A nanobody against a phosphopantetheine-binding protein, followed swap by swap

The target is a phosphopantetheine-binding protein from an unclassified Streptomyces, and the sequence shown may be one domain of it.

Target sequence: MEADWPEEFETLVRGYLPRLRDEDRLHPDSDLINLGLDSLNAVGLLLDLEGAFDVMVPADGLNIRTVQSPSSLWSTIDELRKA

Starting nanobody, numbered, like the target, sequentially from its first residue: EVQLVESGGGLVQPGGSLRLSCAASDYTFSKYDFGWYRQAPGKGREFVAAIGTDGLTLYADSVKGRFTISRDNSKNTVYLQMNSLRAEDTAVYYCAANVSRPNGEQYWGQGTQVTVSS

Predicted complex (target, then binder):
């Protein structure tokens, strides 16, 4: 099957996951919080993704659930760039 | 190093409002991501809201729609506007700052008490 998200997305996300080793697979349902993404660092990740994919998060903000998994995060970014 | 000082806490009735402030002592305020966290007695510290360098905001489920985080770079201050307060919002509220990405060093304030009681 094709990858669930672009390689650039995975590279950025992995940079925020100190508990995920290079040899470990990042799954669509992986728990990013358990892999070491804390909530304040989640803002930094979202800012990096905005830049990388040329999208803008809506002014009323996002719910923290958006950053719970790679699939929820990518779906959000993908929807923003297609709108 | 940055120092963070919270203020604006107090006693308020359910349904009321409060505005918390977090003053930062660092000239490079605009480079920081900021967050608000809270801790009720006997519980762990939980995330409330965060704001990034470009104004991107992120909220916990329990507060989205009721609380608004904002920043004023000219005053080196982060705010938390808390509306429709409930008893379960009672906690010490802490301001936090993150100065590097990814996984940068984090700085914390001493906290300000918010009590929501009839």
């Amino acid at each position: 099957m094709e990858a669930d998200w672009p390689e650039e997305f995975e590279t950025l996300v992995r940079g925020y996951l100190p508990r995920l080793r290079d040899e470990d697979r990042l799954h669509p349902d992986s728990d990013l919080i358990n892999l070491g993404l804390d909530s304040l660092n989640a803002v930094g990740l979202l800012l990096d993704l905005e830049g990388a994919f040329d999208v803008m998060v809506p002014a009323d903000g996002l719910n923290i659930r958006t950053v719970q998994s790679p699939s929820s995060l990518w779906s959000t970014i993908d929807e923003l760039r297609k709108a | 190093e940055v120092q963070l000082v919270e203020s604006g806490g107090g006693l308020v009735q359910p349904g009321g409002s409060l505005r918390l402030s977090c003053a930062a002592s660092d000239y490079t305020f605009s480079k920081y991501d900021f967050g608000w966290y809270r801790q009720a007695p006997g519980k762990g510290r939980e995330f409330v809201a965060a704001i990034g360098t470009d104004g991107l905001t992120l909220y916990a489920d329990s507060v989205k729609g009721r609380f608004t985080i904002s920043r004023d770079n000219s005053k080196n201050t982060v705010y938390l506007q808390m509306n429709s307060l409930r008893a379960e919002d009672t906690a010490v509220y802490y301001c936090a700052a993150n100065v590097s990405r990814p996984n940068g060093e984090q700085y914390w304030g001493q906290g300000t008490q918010v009590t929501v009681s009839s």

Every structure and every binding effect described here is a computational prediction; none has been measured in a laboratory.

The first design makes the swap Asn98 to Leu in CDR3, and it ranks far worse than the starting nanobody. Asn98 lies against the target's Leu40 and hydrogen-bonds to the target's Asn41. Leu98 still touches both residues, but only through nonpolar contact, and nearby Pro102 loses its contact with the target's Gly15. The likely reason is polarity: leucine cannot replace the hydrogen bond that asparagine offers to Asn41. Asn98 stays.

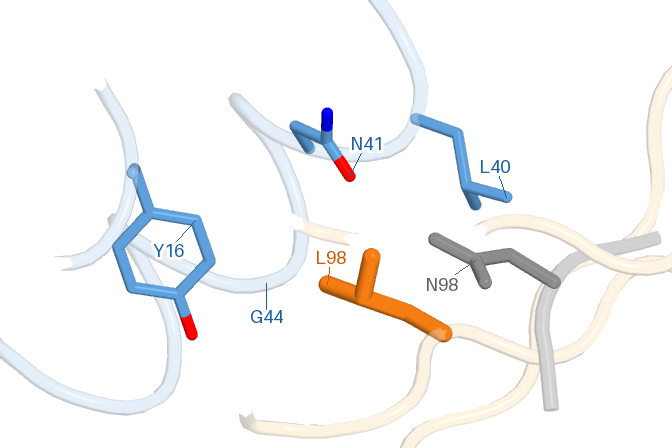
Close-up of Asn98 to Leu near the target's Tyr16, Leu40, Asn41 and Gly44, with the old side chain gray, the new one orange and the target's residues blue. Throughout, dashed lines are the polar contacts of just the one model drawn; the text follows the consensus of the predictions, so the two can differ.

In CDR2, Asp54 to Asn is predicted to be helpful. Asp54 rests against the target's Leu47, but its negative charge sits close to that of the target's Glu50. Asn54 keeps the Leu47 contact and forms a hydrogen bond with Glu50. Arg101 of the binder gives up its own contact with Leu47, which evidently does not cancel the gain. Removing one of two like charges probably explains the improvement. Asn54 is carried forward and becomes part of the working design.

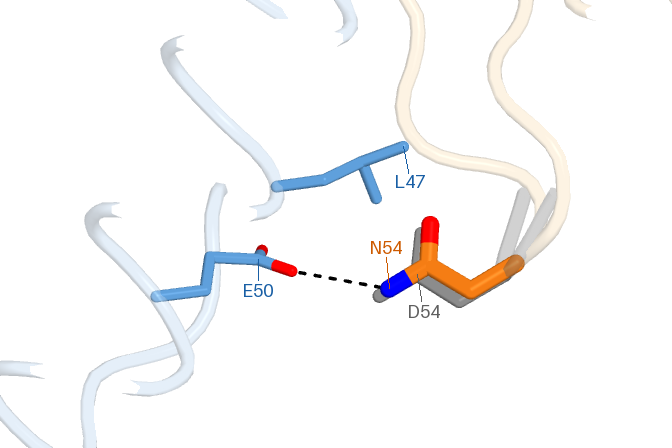
Close-up of Asp54 to Asn beside the target's Leu47 and Glu50.

Thr57 to Ile, also in CDR2, is computed to be neutral, ranking about level with the working design. Thr57 meets the target through a hydrogen bond between its backbone and that of the target's Leu62. Ile57 keeps that bond and adds a contact with the target's Gly61. Since the main link at this position runs through the backbone, a change of side chain may simply matter little here. The working design keeps Thr57.

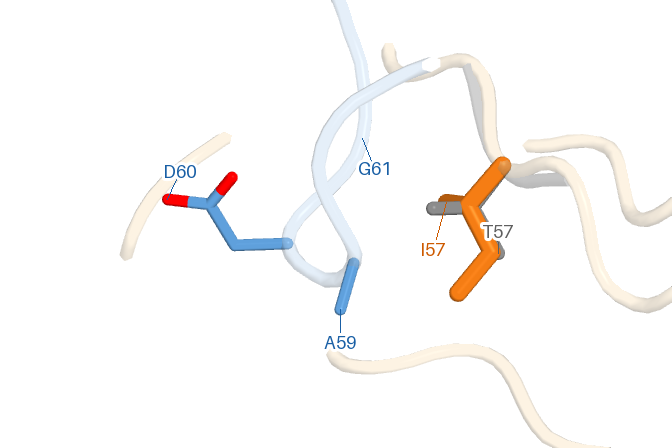
Close-up of Thr57 to Ile near the target's Ala59, Asp60 and Gly61.

Two neighboring CDR2 swaps come together in a design with Leu58 to Phe and Tyr59 to Trp, and the modelled interaction gets weaker. Leu58 sits among the target's Val43, Leu46, Leu62 and Ile64; Phe58 keeps all of these and also reaches Ala42, Asn63 and Val67. Trp59 preserves the backbone hydrogen bonds to Leu62 and Ile64 and adds contacts with Gly61, Leu62 and Asn63. Elsewhere, Asn103 of the binder gains hydrogen bonds to Gly15 and Asn41, while Lys64 loses its contacts with Leu62 and Asn63, and Asn98 loses its bond to Asn41. One inference is that the larger aromatic groups crowd out these neighbors, though the pair cannot show which swap is responsible. Both are dropped.

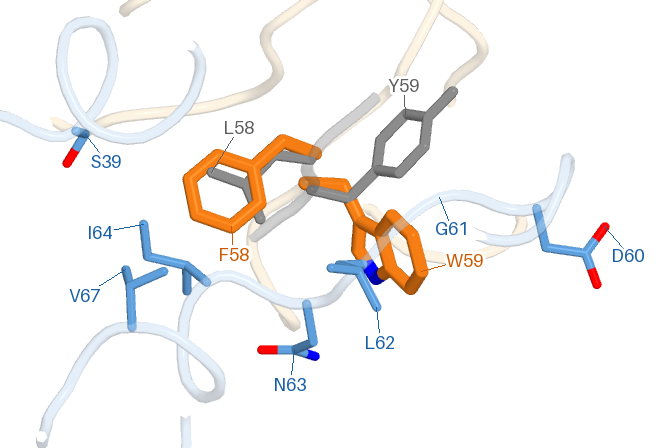
Close-up of Leu58 to Phe and Tyr59 to Trp, with the target's Ser39, Asp60, Gly61, Leu62, Asn63, Ile64 and Val67.

With Tyr59 to Asp alone, the design ranks worse. The backbone of residue 59 still hydrogen-bonds to the backbones of the target's Leu62 and Ile64, so that part of the interface is intact. What disappears is the contact between the binder's Lys64 and the target's Leu62 and Asn63. Replacing a large aromatic side chain with a small charged one plausibly suits this spot poorly. Tyr59 remains.

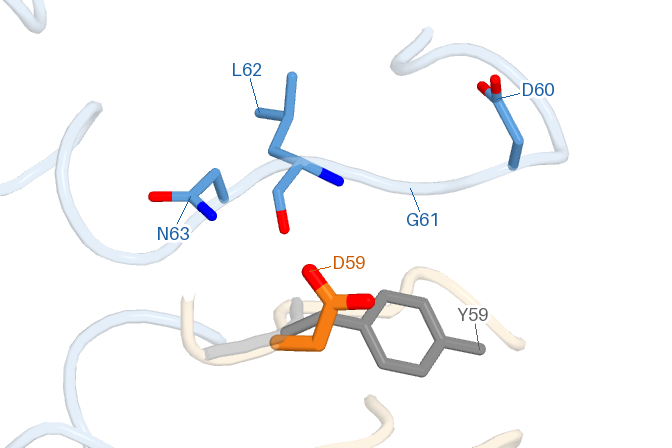
Close-up of Tyr59 to Asp near the target's Asp60, Gly61, Leu62 and Asn63.

The next design changes CDR1 at two adjacent positions, Asp33 to Glu and Phe34 to Gln, and is predicted to be harmful. Asp33 lies against the target's Val43, and so does Glu33. Phe34 makes only marginal contact with the target's Leu40, and Gln34 does no better. The contacts therefore do not explain the drop, and the pairing leaves open which swap causes it. The working design is unchanged.

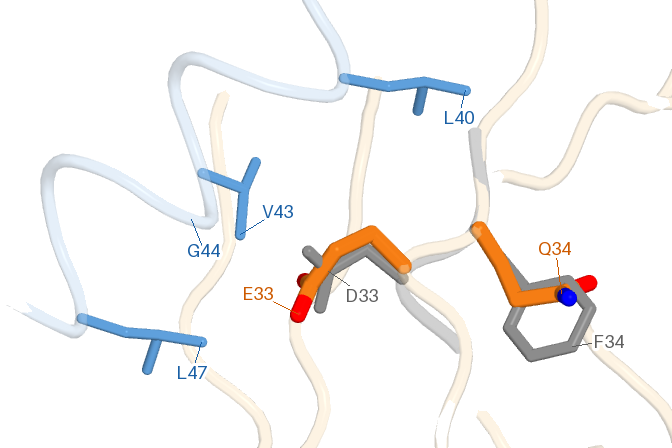
Close-up of Asp33 to Glu and Phe34 to Gln near the target's Leu40, Val43, Gly44 and Leu47.

Asn54 to Asp, which undoes the earlier change, is combined with Leu58 to Ile, and this design ranks far worse. Asp54 still touches the target's Leu47 but is again a like charge near Glu50. Ile58 keeps Val43, Leu46 and Ile64, gains Ala42 and loses Leu62. Arg101 recovers its contact with Leu47 and a salt bridge with the target's Asp48, and Tyr37 gains a hydrogen bond to Ser39, yet the result is still poor. The returning charge clash probably contributes; how much Ile58 adds is unknown. Neither swap is kept.

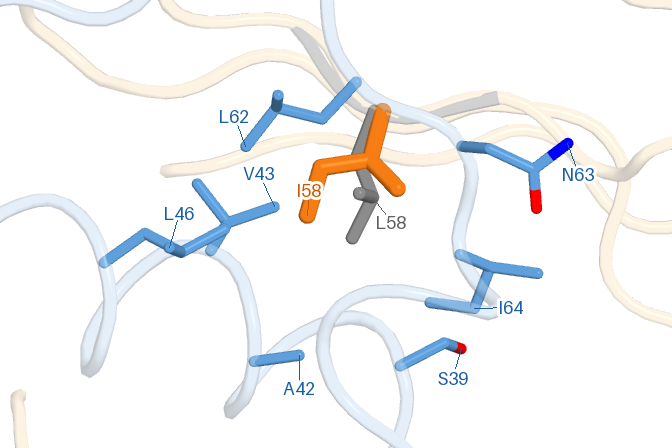
Close-up of Leu58 to Ile among the target's Ser39, Ala42, Val43, Leu46, Leu62, Asn63 and Ile64.

Ala96 to Val, in CDR3, is computed to be harmless but no better, about equal to the working design. Ala96 only grazes the target's Leu40, whereas the larger Val96 settles against it. Other binder residues gain contacts too: Tyr37 with Asp38 and Leu40, and Ala50 with Val43. These additions bring no predicted benefit, and the contacts do not say why. Ala96 stays.

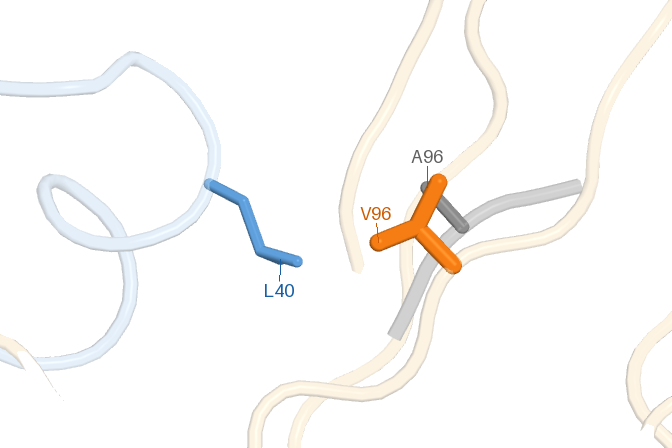
Close-up of Ala96 to Val beside the target's Leu40.

A CDR2 pair, Asn54 to Tyr with Leu58 to Ala, is computed to be strongly unfavorable. In the working design, Asn54 touches Leu47 and hydrogen-bonds to Glu50, while Leu58 fills the space between Val43, Leu46, Leu62 and Ile64. With both replaced, the model no longer places the binder reliably on the target, so there are no new contacts to interpret. Shrinking Leu58 to alanine removes much nonpolar surface, which may be part of the reason, but the two effects cannot be separated. Both original residues stay.

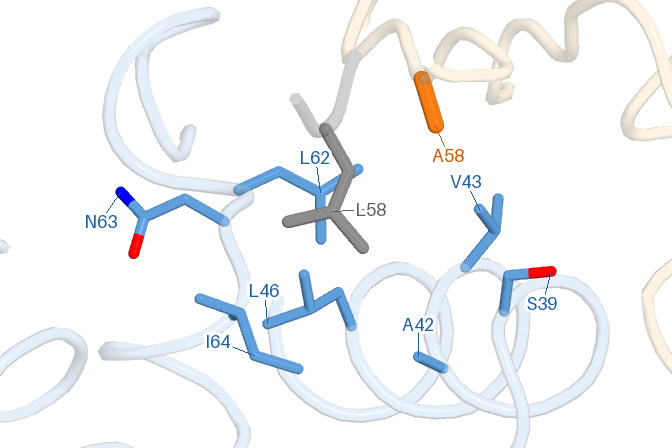
Close-up of Leu58 to Ala among the target's Ser39, Ala42, Val43, Leu46, Leu62, Asn63 and Ile64.

Leu58 to Val, made alone, ranks about the same as the working design. Val58 retains only the contact with the target's Ile64, losing Val43, Leu46 and Leu62. In partial exchange, Tyr37 hydrogen-bonds to Ser39 and the backbone of Asn103 to Asn41. Valine is smaller than leucine but still nonpolar, which may be why the position tolerates it. With no predicted gain, Leu58 is retained.

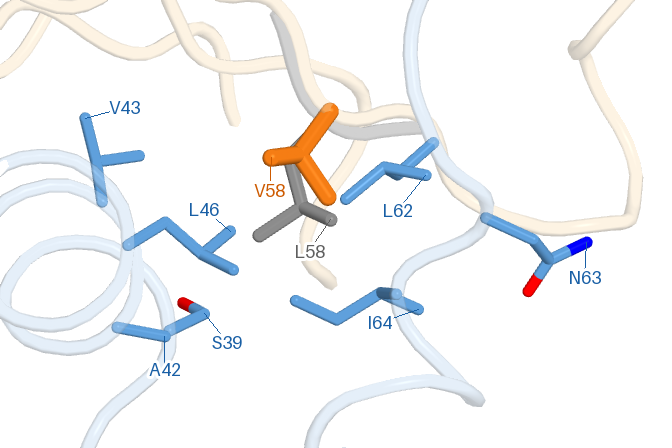
Close-up of Leu58 to Val among the target's Ser39, Ala42, Val43, Leu46, Leu62, Asn63 and Ile64.

When Leu56 to Asn and Leu58 to Pro are made together in CDR2, the modelled interaction gets far weaker. Leu56 normally touches the target's Leu46, Leu47, Glu50 and Val57, next to the ground covered by Leu58. Here the prediction gives no dependable placement of the binder, so neither new side chain can be assigned a contact. Two nonpolar leucines are lost at once, a plausible cause, but this design cannot divide the blame. The working design stands.

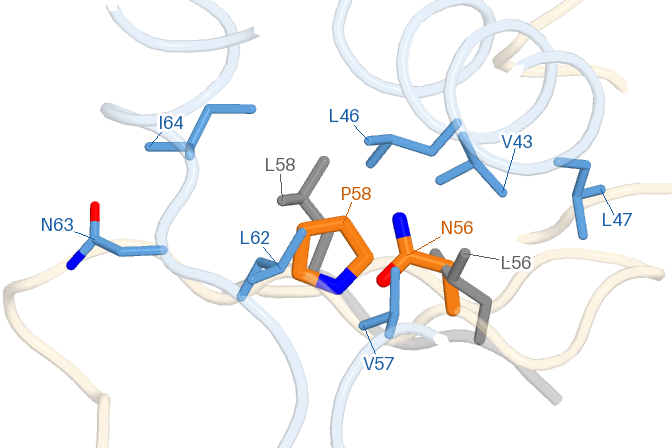
Close-up of Leu58 to Pro and Leu56 to Asn, the variant laid onto the earlier design's pose, with the target's Val43, Leu46, Leu47, Val57, Leu62, Asn63 and Ile64.

Leu56 to Ile is a much gentler swap, and it too is predicted to be harmful. Ile56 touches the same target residues as Leu56: Leu46, Leu47, Glu50 and Val57. Asn103 even gains a contact with the target's Pro18. The two side chains match in size and polarity, so neither the contacts nor simple chemistry accounts for the loss; a finer difference in fit is possible but not shown. Leu56 stays.

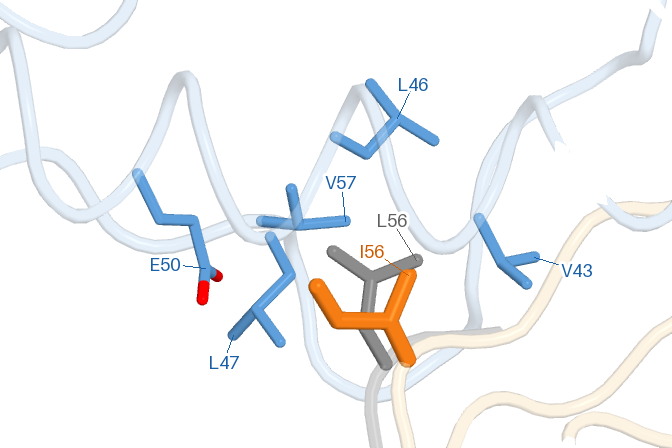
Close-up of Leu56 to Ile near the target's Val43, Leu46, Leu47, Glu50 and Val57.

At the same position, Leu56 to Ser ranks worse as well. Ser56 hydrogen-bonds to the target's Glu50 and still touches Val57, but it no longer reaches Leu46 or Leu47. Tyr37 gains a hydrogen bond to Ser39, Ala50 a contact with Val43, and Arg101 one with Leu47. These do not make up the difference, probably because a small polar side chain is a poor substitute for leucine beside the target's own leucines. The swap is not carried forward.

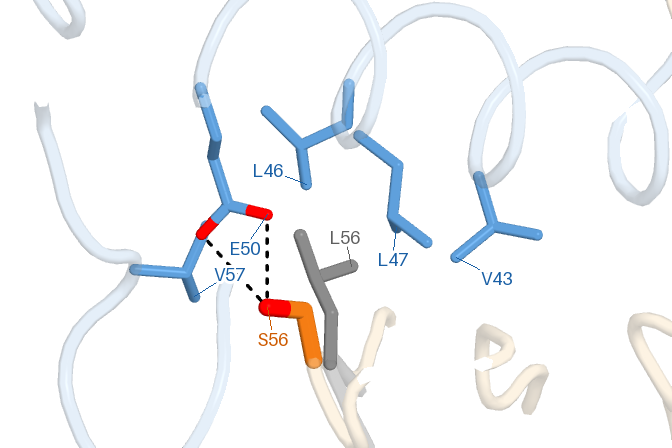
Close-up of Leu56 to Ser near the target's Val43, Leu46, Leu47, Glu50 and Val57.

Leu58 to Pro on its own is computed to be highly unfavorable. Leu58's contacts with Val43, Leu46, Leu62 and Ile64 cannot be traced in the variant, because the model again finds no reliable placement for the binder. So proline at 58 is enough to cause a large predicted loss without any change at 56. Its rigid ring may disturb the backbone between residues 57 and 59, both of which pair with the target. Leu58 remains.

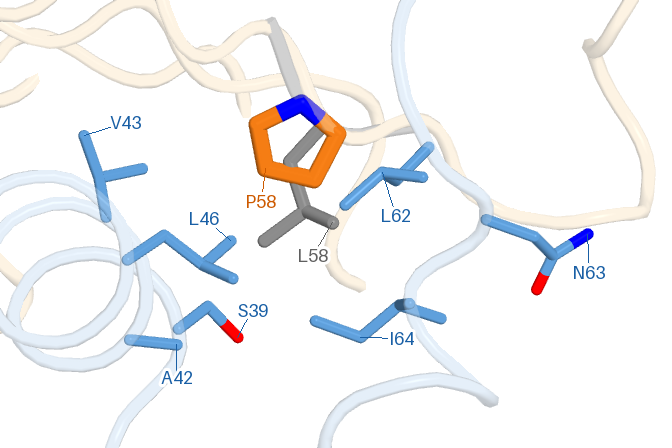
Close-up of Leu58 to Pro, the variant laid onto the earlier design's pose, with the target's Ser39, Ala42, Val43, Leu46, Leu62, Asn63 and Ile64.

Thr57 to Leu and Tyr59 to Phe, a pair flanking Leu58, make a design that ranks better. Both residues keep their backbone hydrogen bonds, Leu57 to Leu62 and Phe59 to Leu62 and Ile64. Around them, Tyr37 gains a hydrogen bond to Asp38 and contact with Leu40, and the backbone of Arg101 bonds to Asn41, while Asn98 loses its own bond to Asn41. Each swap removes a hydroxyl group, and a less polar edge may help, but the contacts do not prove it or show which swap matters more. Both are carried forward into the working design.

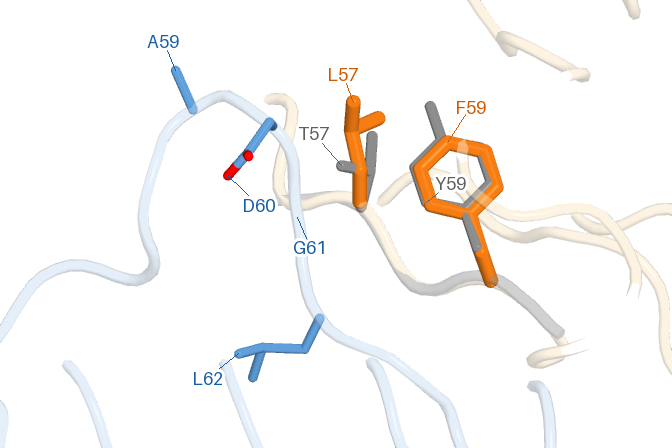
Close-up of Tyr59 to Phe and Thr57 to Leu near the target's Ala59, Asp60, Gly61 and Leu62.

Asn54 to Thr together with Leu58 to Asn ranks far worse. Thr54 keeps the contact with Leu47 but loses the hydrogen bond to Glu50. Asn58 bonds to the backbone of Ser39 and touches Leu62, giving up Val43, Leu46 and Ile64. The disturbance spreads: Phe47 loses Ile64, Leu56 trades Glu50 for Val43 and Ala59, and Leu57 loses its backbone bond to Leu62. Putting a polar side chain in a nonpolar pocket is a likely contributor, although Thr54 may share the blame. Neither swap is kept.

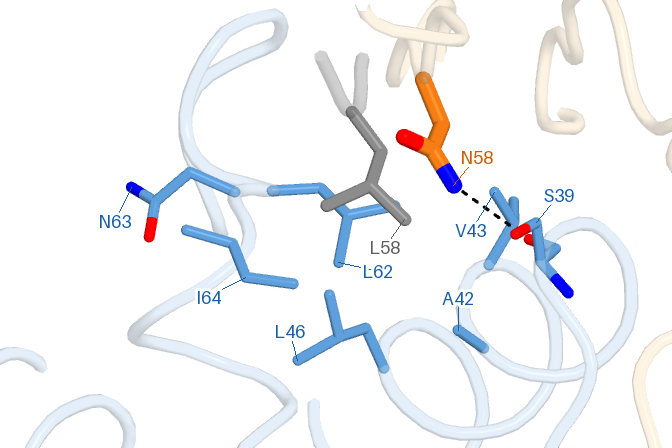
Close-up of Leu58 to Asn among the target's Ser39, Ala42, Val43, Leu46, Leu62, Asn63 and Ile64.

Pro102 to Tyr, in CDR3, makes no clear predicted difference. Pro102 sits against the target's Tyr16, while Tyr102 finds no lasting contact of its own. Asn98 regains its hydrogen bond to Asn41, and Arg101 touches Gly44 and Leu47. Against that, Asp61 loses its bond to Asn63, and the backbones of Arg101 and Asn103 lose theirs to Asn41. Gains and losses may roughly offset each other. Pro102 stays.

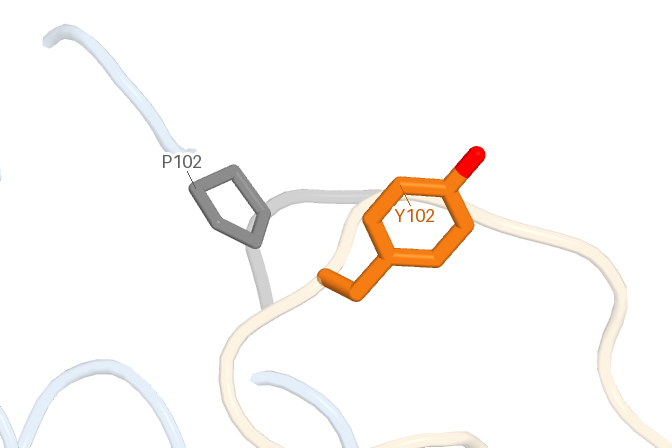
Close-up of Pro102 to Tyr, the old binder laid onto the new pose, with no target residue close enough to be drawn.

The best design overall therefore carries Asp54 to Asn, Thr57 to Leu and Tyr59 to Phe, and it is predicted to rank far better than the starting nanobody.

Final nanobody: EVQLVESGGGLVQPGGSLRLSCAASDYTFSKYDFGWYRQAPGKGREFVAAIGTNGLLLFADSVKGRFTISRDNSKNTVYLQMNSLRAEDTAVYYCAANVSRPNGEQYWGQGTQVTVSS

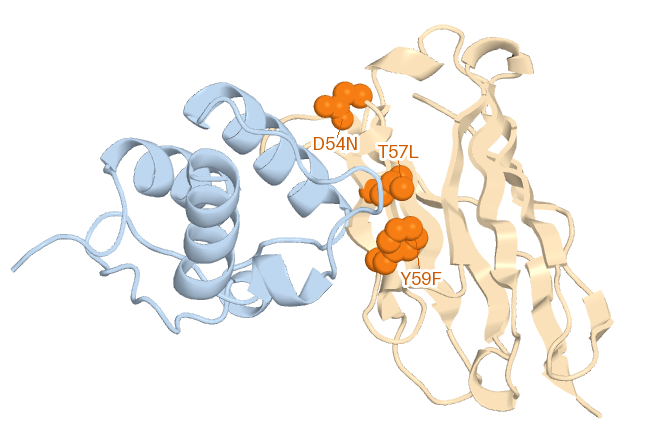
The whole final complex, with the target pale blue, the binder pale orange and the side chains that differ from the start shown as orange spheres.

What the predictions favor for this target is a CDR2 that is mostly nonpolar, with one well-placed polar residue. Position 58 faces Val43, Leu46, Leu62 and Ile64 and calls for a medium-sized nonpolar side chain: leucine serves, and valine does about as well. Proline is strongly disfavored there. Alanine, asparagine, isoleucine and phenylalanine all appear in designs that fare worse, but always beside another swap, so the case against each is less certain.

Position 56, near Leu46, Leu47, Glu50 and Val57, favors leucine specifically, since both isoleucine and serine are predicted to cost something. Position 54 favors a neutral residue that can hydrogen-bond to Glu50. Asparagine does this, and an acidic residue there is best avoided.

Positions 57 and 59 hold the target through backbone hydrogen bonds to Leu62 and Ile64. Leucine at 57 with phenylalanine at 59 is favored as a pair, though their separate shares are unknown. Isoleucine at 57 is neutral when tried alone, and aspartate at 59 is unfavorable.

In CDR3, the predictions favor keeping asparagine at 98, where leucine is costly, while 96 and 102 tolerate the one change tried at each. In CDR1, changing 33 and 34 together is unfavorable for reasons the contacts do not reveal. The final model also has Asp61 in a salt bridge with the target's Arg65, and Tyr37 and Gln106 hydrogen-bonded to Asp38. None of these three binder residues is varied here, so keeping them is a sensible precaution, not a tested lesson.